# Designing an antibody against ribosomal protein bS16

The target is bS16, a protein of the small ribosomal subunit, here from Acidobacteriota.

Target sequence: MLSIRLARNGAKKRPFYHIVVSENDRIPTGRAIEILGFVNPIATNGETVRIDGEKAKAWIAKGAQPSKTVLELFKKNAIL

Its site combines a stretch rich in arginine and lysine with aromatic side chains on nearby strands. The binder is an antibody Fv, made of heavy-chain (HC) and light-chain (LC) variable domains.

Starting design: VH: EVQLVESGGGLIQPGGSLRLSCVVSGFTISDYFMSWIRQAPGKGLEWVSVIEFSGSTQYADSVKGRFTISRDSSQNTLYLQMNSLRAEDTAVYYCAREGFMDWAWGQGTLVTVSS VL: DIQMTQSPSPLSASVGDRVTITCQASQDIDDYLNWYQQKPGKAPKLLIHDASSLQAGVPSRFSGSGSGTDFTFTISSLQPEDIATYYCQQGDDYPLTFGGGTKVEIK

The two are predicted to dock like this:
Amino acid sequence: MLSIRLARNGAKKRPFYHIVVSENDRIPTGRAIEILGFVNPIATNGETVRIDGEKAKAWIAKGAQPSKTVLELFKKNAIL
Amino acid sequence: EVQLVESGGGLIQPGGSLRLSCVVSGFTISDYFMSWIRQAPGKGLEWVSVIEFSGSTQYADSVKGRFTISRDSSQNTLYLQMNSLRAEDTAVYYCAREGFMDWAWGQGTLVTVSS
Amino acid sequence: DIQMTQSPSPLSASVGDRVTITCQASQDIDDYLNWYQQKPGKAPKLLIHDASSLQAGVPSRFSGSGSGTDFTFTISSLQPEDIATYYCQQGDDYPLTFGGGTKVEIK
Repeated sequence: MLSIRLARNGAKKRPFYHIVVSENDRIPTGRAIEILGFVNPIATNGETVRIDGEKAKAWIAKGAQPSKTVLELFKKNAIL
Repeated sequence: EVQLVESGGGLIQPGGSLRLSCVVSGFTISDYFMSWIRQAPGKGLEWVSVIEFSGSTQYADSVKGRFTISRDSSQNTLYLQMNSLRAEDTAVYYCAREGFMDWAWGQGTLVTVSS
Repeated sequence: DIQMTQSPSPLSASVGDRVTITCQASQDIDDYLNWYQQKPGKAPKLLIHDASSLQAGVPSRFSGSGSGTDFTFTISSLQPEDIATYYCQQGDDYPLTFGGGTKVEIK
């Protein structure tokens, strides 16, 4: 099952997220199929979000299922 | 393919300075948290410094005020400027890209601080 | 700073033995705990992230468990190629810190 989800990077107290396509959303294999962008919730003077909208739409068309959080993120950023 | 290649290590006297470089390929350096981690001969791993996605920096207490982490996005290169070197700074220094599922490490470069 | 206490060090075991390494954090780190394998002259290799999630390509004989402050790394059946030093590392807060390492040897 293909999914699109946030993968946390950085430390818990210094969060940074990649938006990833992965094959198994319940038991991660430790490898993303593709990175679609990022979310930086602690950004002060830069991009808080970057999304490759064309790749995101292509993966959704192939059946990738965005998590609830990613779906809302995509709607907010005019991807869906 | 993700690669990280460190260079700039060598033999230096106490009080001296060295600048380490880490050239990366397969990703854009400024999109990630980048770290230096060191390992003294026969000893364990010690985190040294990070430059965060935003450009903010943090340092281990043992190196604060002496070491400076920086990056050059146009050359896709991470740096560690090491000043006022001490014998206890002798170690293999690793460049690392921090990541939840895909921490990537370089091969390391040896810094020896000795009289 | 978060102190990571790792035991045992060193450890000798026979091929086929179950090997258990523990790591204790000085404060609650949820599951933000990585396990690395390091062979002599090589960079550390990430085996397990977030306490229990196995990296792709890592043999299933390796596993991790725990949360909070107490974590366990297990090799279910030790193989000769598993001779290495193993490190835990917390990812909760900076400075990131490592356990002291466990050198695993075949007796």

All structures and outcomes here are computed predictions, with nothing measured. Numbering runs sequentially along each chain, and residues without an HC or LC label belong to the target. Each trial tests a swap against the working design, the best one up to that point.

## HC F33H

Q: What happens when histidine replaces this phenylalanine in CDR-H1?

A: The design is predicted to bind better. Phenylalanine lies against target G10 and F16, while histidine keeps only F16, and HC M101 also loses touch with G30. Lost contacts do not explain a gain, though a smaller, more polar ring may suit this spot. HC F33H enters the working design.

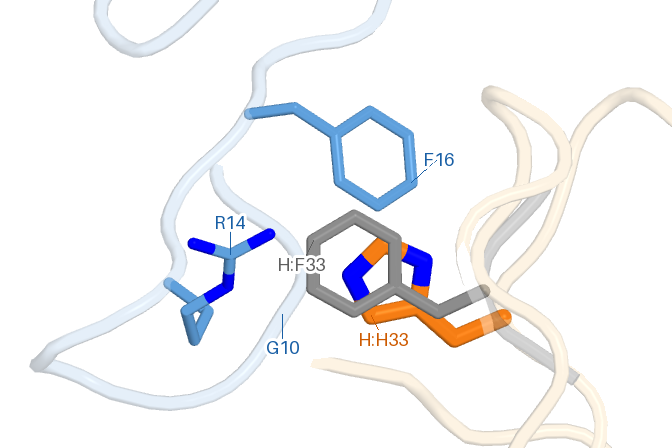
HC F33H beside target G10, R14 and F16, with the old side chain gray, the new one orange and target residues blue. Only one of the repeated predictions is pictured each time, with dashes for its possible hydrogen bonds; a bond that most other predictions lack is treated as absent in the text.

## LC D30Y

Q: How does tyrosine fare in place of this CDR-L1 aspartate?

A: Predicted binding is sharply reduced. Aspartate forms a salt bridge with target K12, and with tyrosine the complex cannot be placed reliably. Trading a complementary charge for a bulky neutral ring is the likely cause. The aspartate stays.

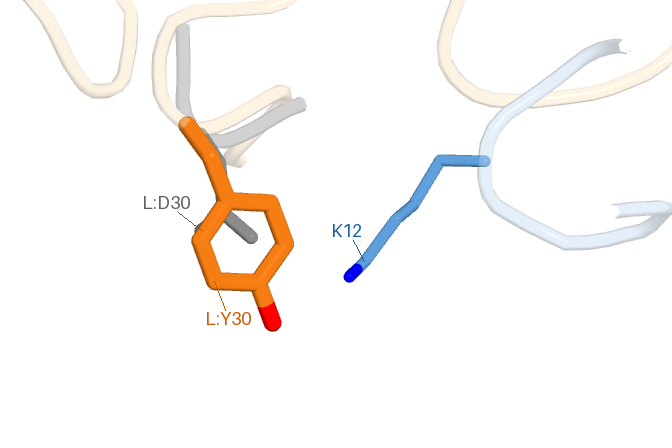
LC D30Y beside target K12.

## HC H33V

Q: What does valine do at the histidine's position in CDR-H1?

A: The modelled interaction gets much weaker. Histidine rests against target F16, whereas the valine variant has no dependable bound arrangement. A short, branched side chain may be a poor substitute for a flat ring, so histidine remains.

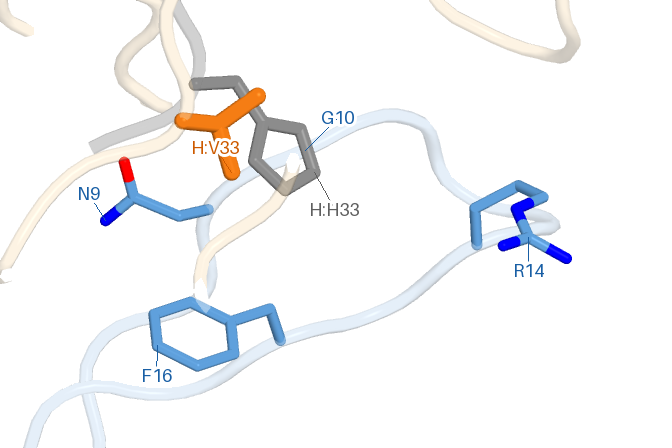
HC H33V with target N9, G10, R14 and F16.

## LC Y94W

Q: What follows from exchanging this CDR-L3 tyrosine for tryptophan?

A: The variant is predicted to bind far worse. Tyrosine fits against target A11 and R14, but tryptophan leaves the binding geometry uncertain. Its larger double ring may not fit, or the hydroxyl may be missed. Tyrosine is kept.

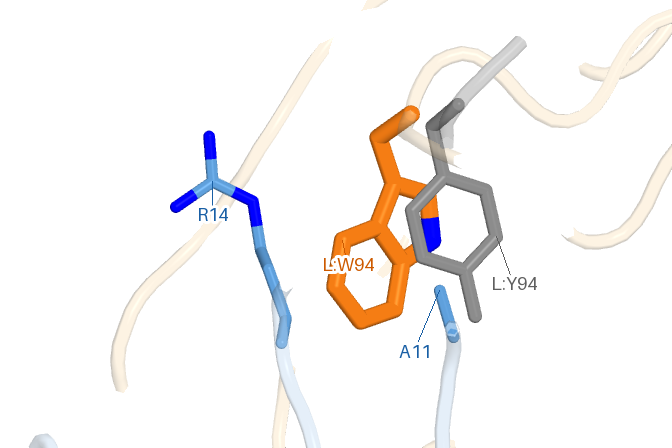
LC Y94W near target A11 and R14.

## HC F100V

Q: How does the design respond to valine instead of phenylalanine in CDR-H3?

A: Predicted binding is greatly improved. Both side chains press against target R8, and the swap even costs LC Y32 a hydrogen bond to that arginine. The contacts alone do not account for the gain, but a smaller side chain may relieve crowding around R8. The working design now carries HC F33H/F100V.

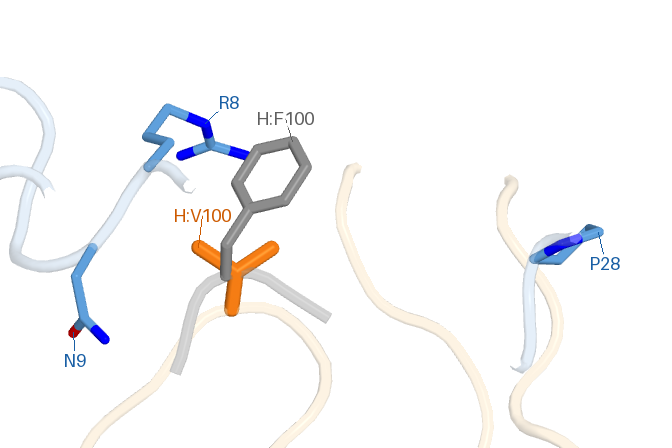
HC F100V with target R8, N9 and P28.

## HC Y32K

Q: What is the effect of lysine in place of this CDR-H1 tyrosine?

A: The modelled interaction gets weaker. Tyrosine leans on target H18, and lysine gives that up for a hydrogen bond to N9. The new bond apparently cannot make up for the ring's packing, and the swap is dropped.

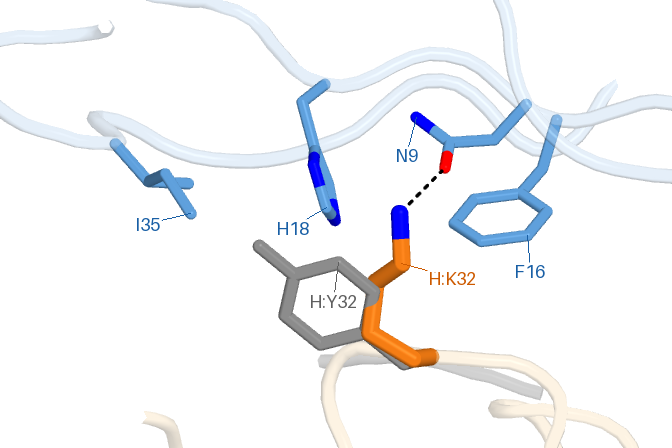
HC Y32K among target N9, F16, H18 and I35.

## LC D93T

Q: What if this CDR-L3 aspartate becomes threonine?

A: Predicted binding is strongly reduced. Aspartate sits against target K13, which threonine only grazes. Although the aspartate makes no salt bridge in the model, its negative charge probably suits such a basic loop. It stays in place.

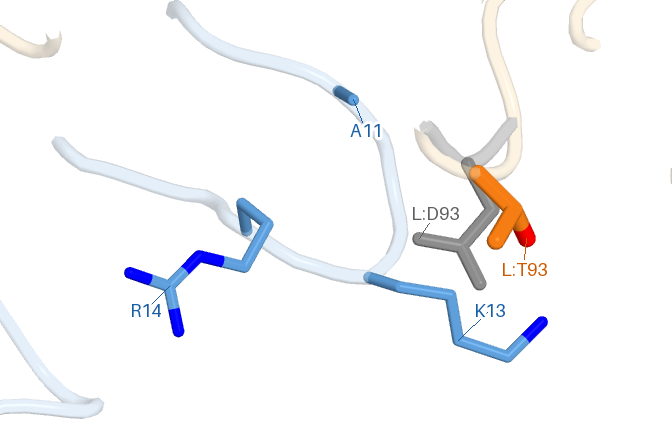
LC D93T near target A11, K13 and R14.

## HC H33I

Q: How does isoleucine compare with histidine in CDR-H1?

A: The design is predicted to bind much worse. Isoleucine still reaches target F16, so merely touching that residue is not enough. Both ring-bearing residues tried here outperform both branched ones, which suggests that shape matters more than hydrophobicity. Histidine is retained.

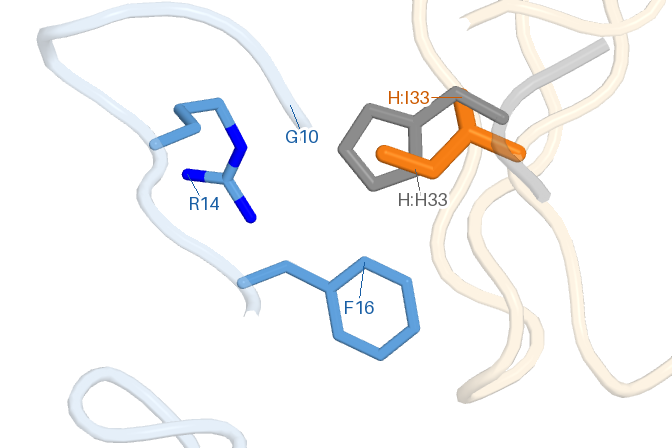
HC H33I with target G10, R14 and F16.

## LC D31N

Q: What comes of turning this CDR-L1 aspartate into its neutral amide?

A: Predicted binding is essentially unchanged. Neither side chain makes lasting contact with the target, although neighbouring LC D30 gains some packing against K12. The charge at this position seems dispensable, but the swap offers no advantage and is left out.

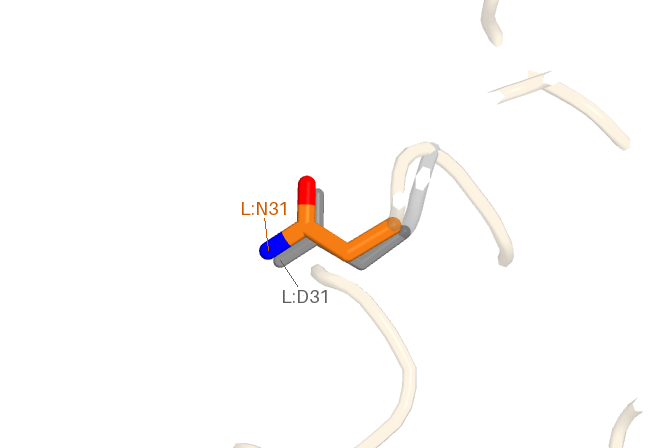
Close-up of LC D31N, with no target residue near enough to be drawn.

## HC S54D

Q: What does aspartate do in place of this CDR-H2 serine?

A: The modelled interaction stays about as strong. Serine and aspartate alike just brush target N40. An acid at this edge of the interface finds no basic partner, which may be why it adds nothing. Serine remains.

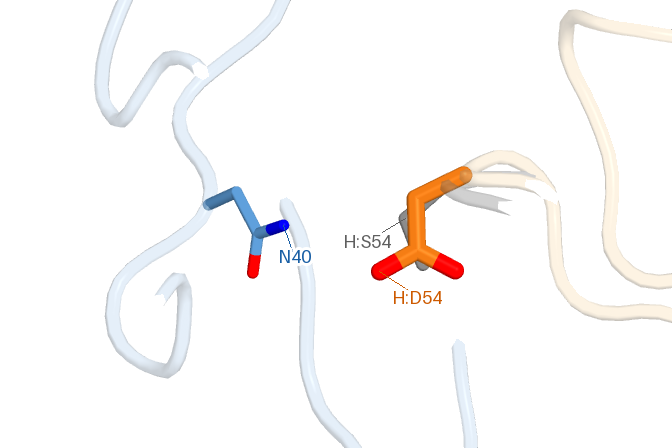
HC S54D beside target N40.

## HC Q58Y

Q: How does a change from glutamine to tyrosine in CDR-H2 turn out?

A: The variant is predicted to bind about equally well. Glutamine hardly meets target R14, while tyrosine both packs against it and forms a hydrogen bond. Meanwhile LC Y94 loses its contact with A11, so gain and loss may cancel. The working design keeps glutamine.

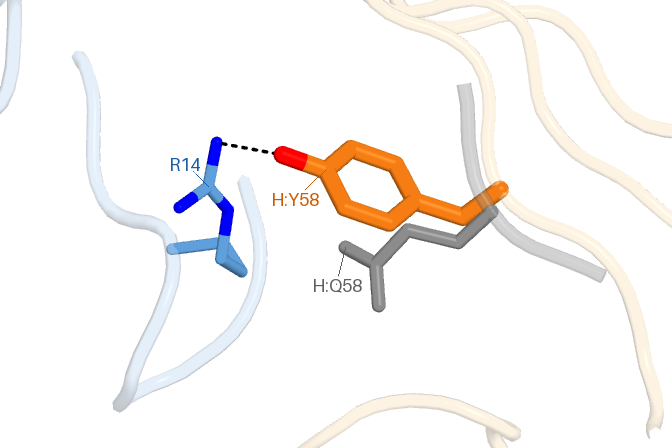
HC Q58Y beside target R14.

## LC D92I

Q: What happens with isoleucine in place of this CDR-L3 aspartate?

A: The modelled interaction becomes far weaker. Aspartate packs against target K12 and forms a salt bridge with K13, while its backbone hydrogen-bonds to the backbone of both. With isoleucine, no trustworthy complex emerges. The swap removes the charge and may disturb the backbone pairing too, so aspartate stays.

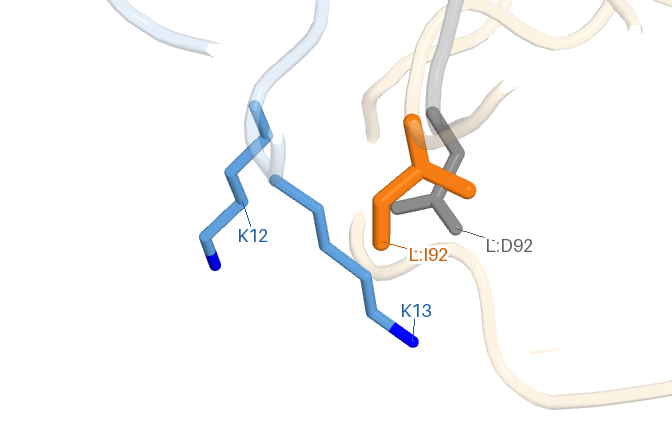
LC D92I near target K12 and K13.

## LC Y32F

Q: What is the result of removing the hydroxyl from this CDR-L1 tyrosine?

A: Predicted binding is about the same. Phenylalanine lies against target R8 and K12 just as tyrosine does, suggesting that the ring does the work against their long side chains. The swap is not carried forward.

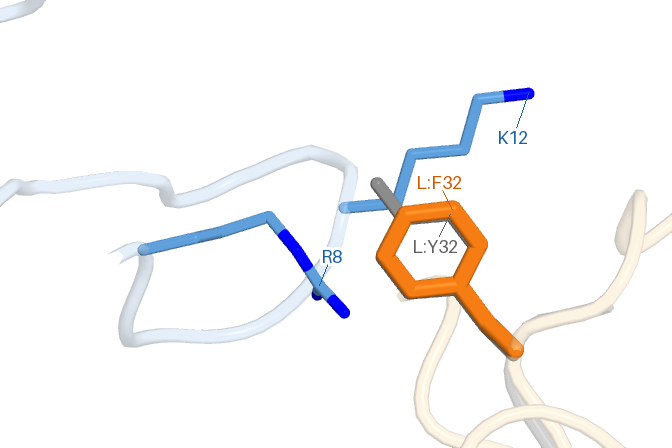
LC Y32F with target R8 and K12.

## HC Y32E

Q: How does glutamate fare in place of tyrosine in CDR-H1?

A: The design is predicted to bind far worse. Tyrosine contacts target H18, but the glutamate variant yields no reliable placement. Since lysine also does worse here, the position probably prefers a ring to a flexible side chain of either charge. Tyrosine remains.

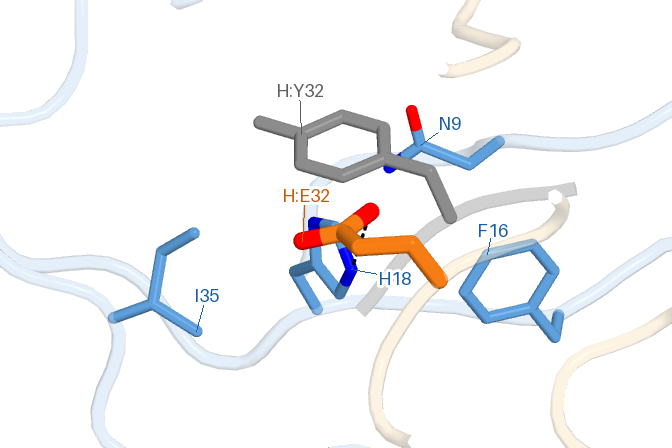
HC Y32E among target N9, F16, H18 and I35.

## HC F53Y

Q: What follows from adding a hydroxyl to this CDR-H2 phenylalanine?

A: Predicted binding is greatly reduced. Tyrosine preserves the packing against target F16, F38 and N40 and adds a hydrogen bond to N40, so the contacts do not explain the drop. The hydroxyl may be costly to accommodate beside this aromatic patch. Phenylalanine is kept.

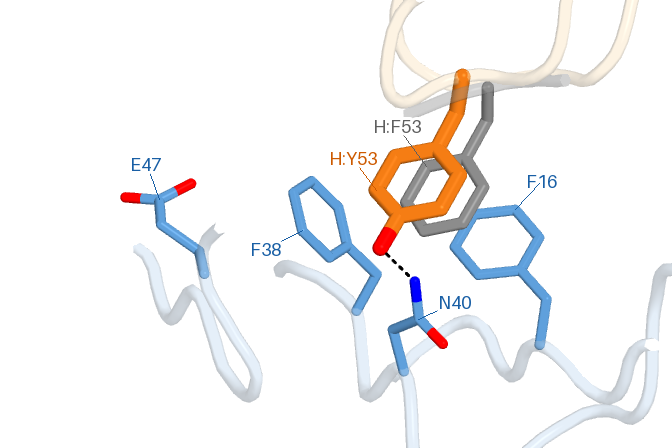
HC F53Y with target F16, F38, N40 and E47.

## The resulting design

The best design overall carries HC F33H/F100V and an unaltered light chain. It is predicted to bind far better than the starting design, and its interface is modelled with confidence.

Final design: VH: EVQLVESGGGLIQPGGSLRLSCVVSGFTISDYHMSWIRQAPGKGLEWVSVIEFSGSTQYADSVKGRFTISRDSSQNTLYLQMNSLRAEDTAVYYCAREGVMDWAWGQGTLVTVSS VL: DIQMTQSPSPLSASVGDRVTITCQASQDIDDYLNWYQQKPGKAPKLLIHDASSLQAGVPSRFSGSGSGTDFTFTISSLQPEDIATYYCQQGDDYPLTFGGGTKVEIK

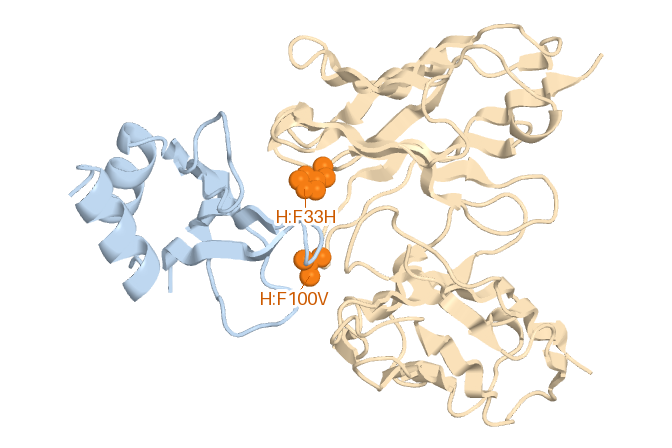
The whole final complex, with the target pale blue, the binder pale orange and the side chains that differ from the start as orange spheres.

## What this target wants from a binder

Along the target's basic stretch, the predictions favor well-placed acids: LC D30 at K12, and LC D92 and LC D93 at K13. The final model also pairs LC D50 with R8 and HC E52 with R14, and joins LC G91 to K12 through the backbone, though these positions are untested.

Around R8, they favor a compact valine at HC 100 and an aromatic ring, tyrosine or phenylalanine, at LC 32. Tyrosine at LC 94 covers A11 and R14. On the target's aromatic face, they favor histidine at HC 33 against F16, tyrosine at HC 32 against H18, and phenylalanine at HC 53 against F16 and F38.

The predictions argue against branched aliphatic residues at HC 33, charges at HC 32, tryptophan at LC 94, a hydroxyl at HC 53, and losing the acids that meet the lysines. The swaps tried at LC 31, HC 54 and HC 58 make little difference, and an extra hydrogen bond does not by itself improve predicted binding.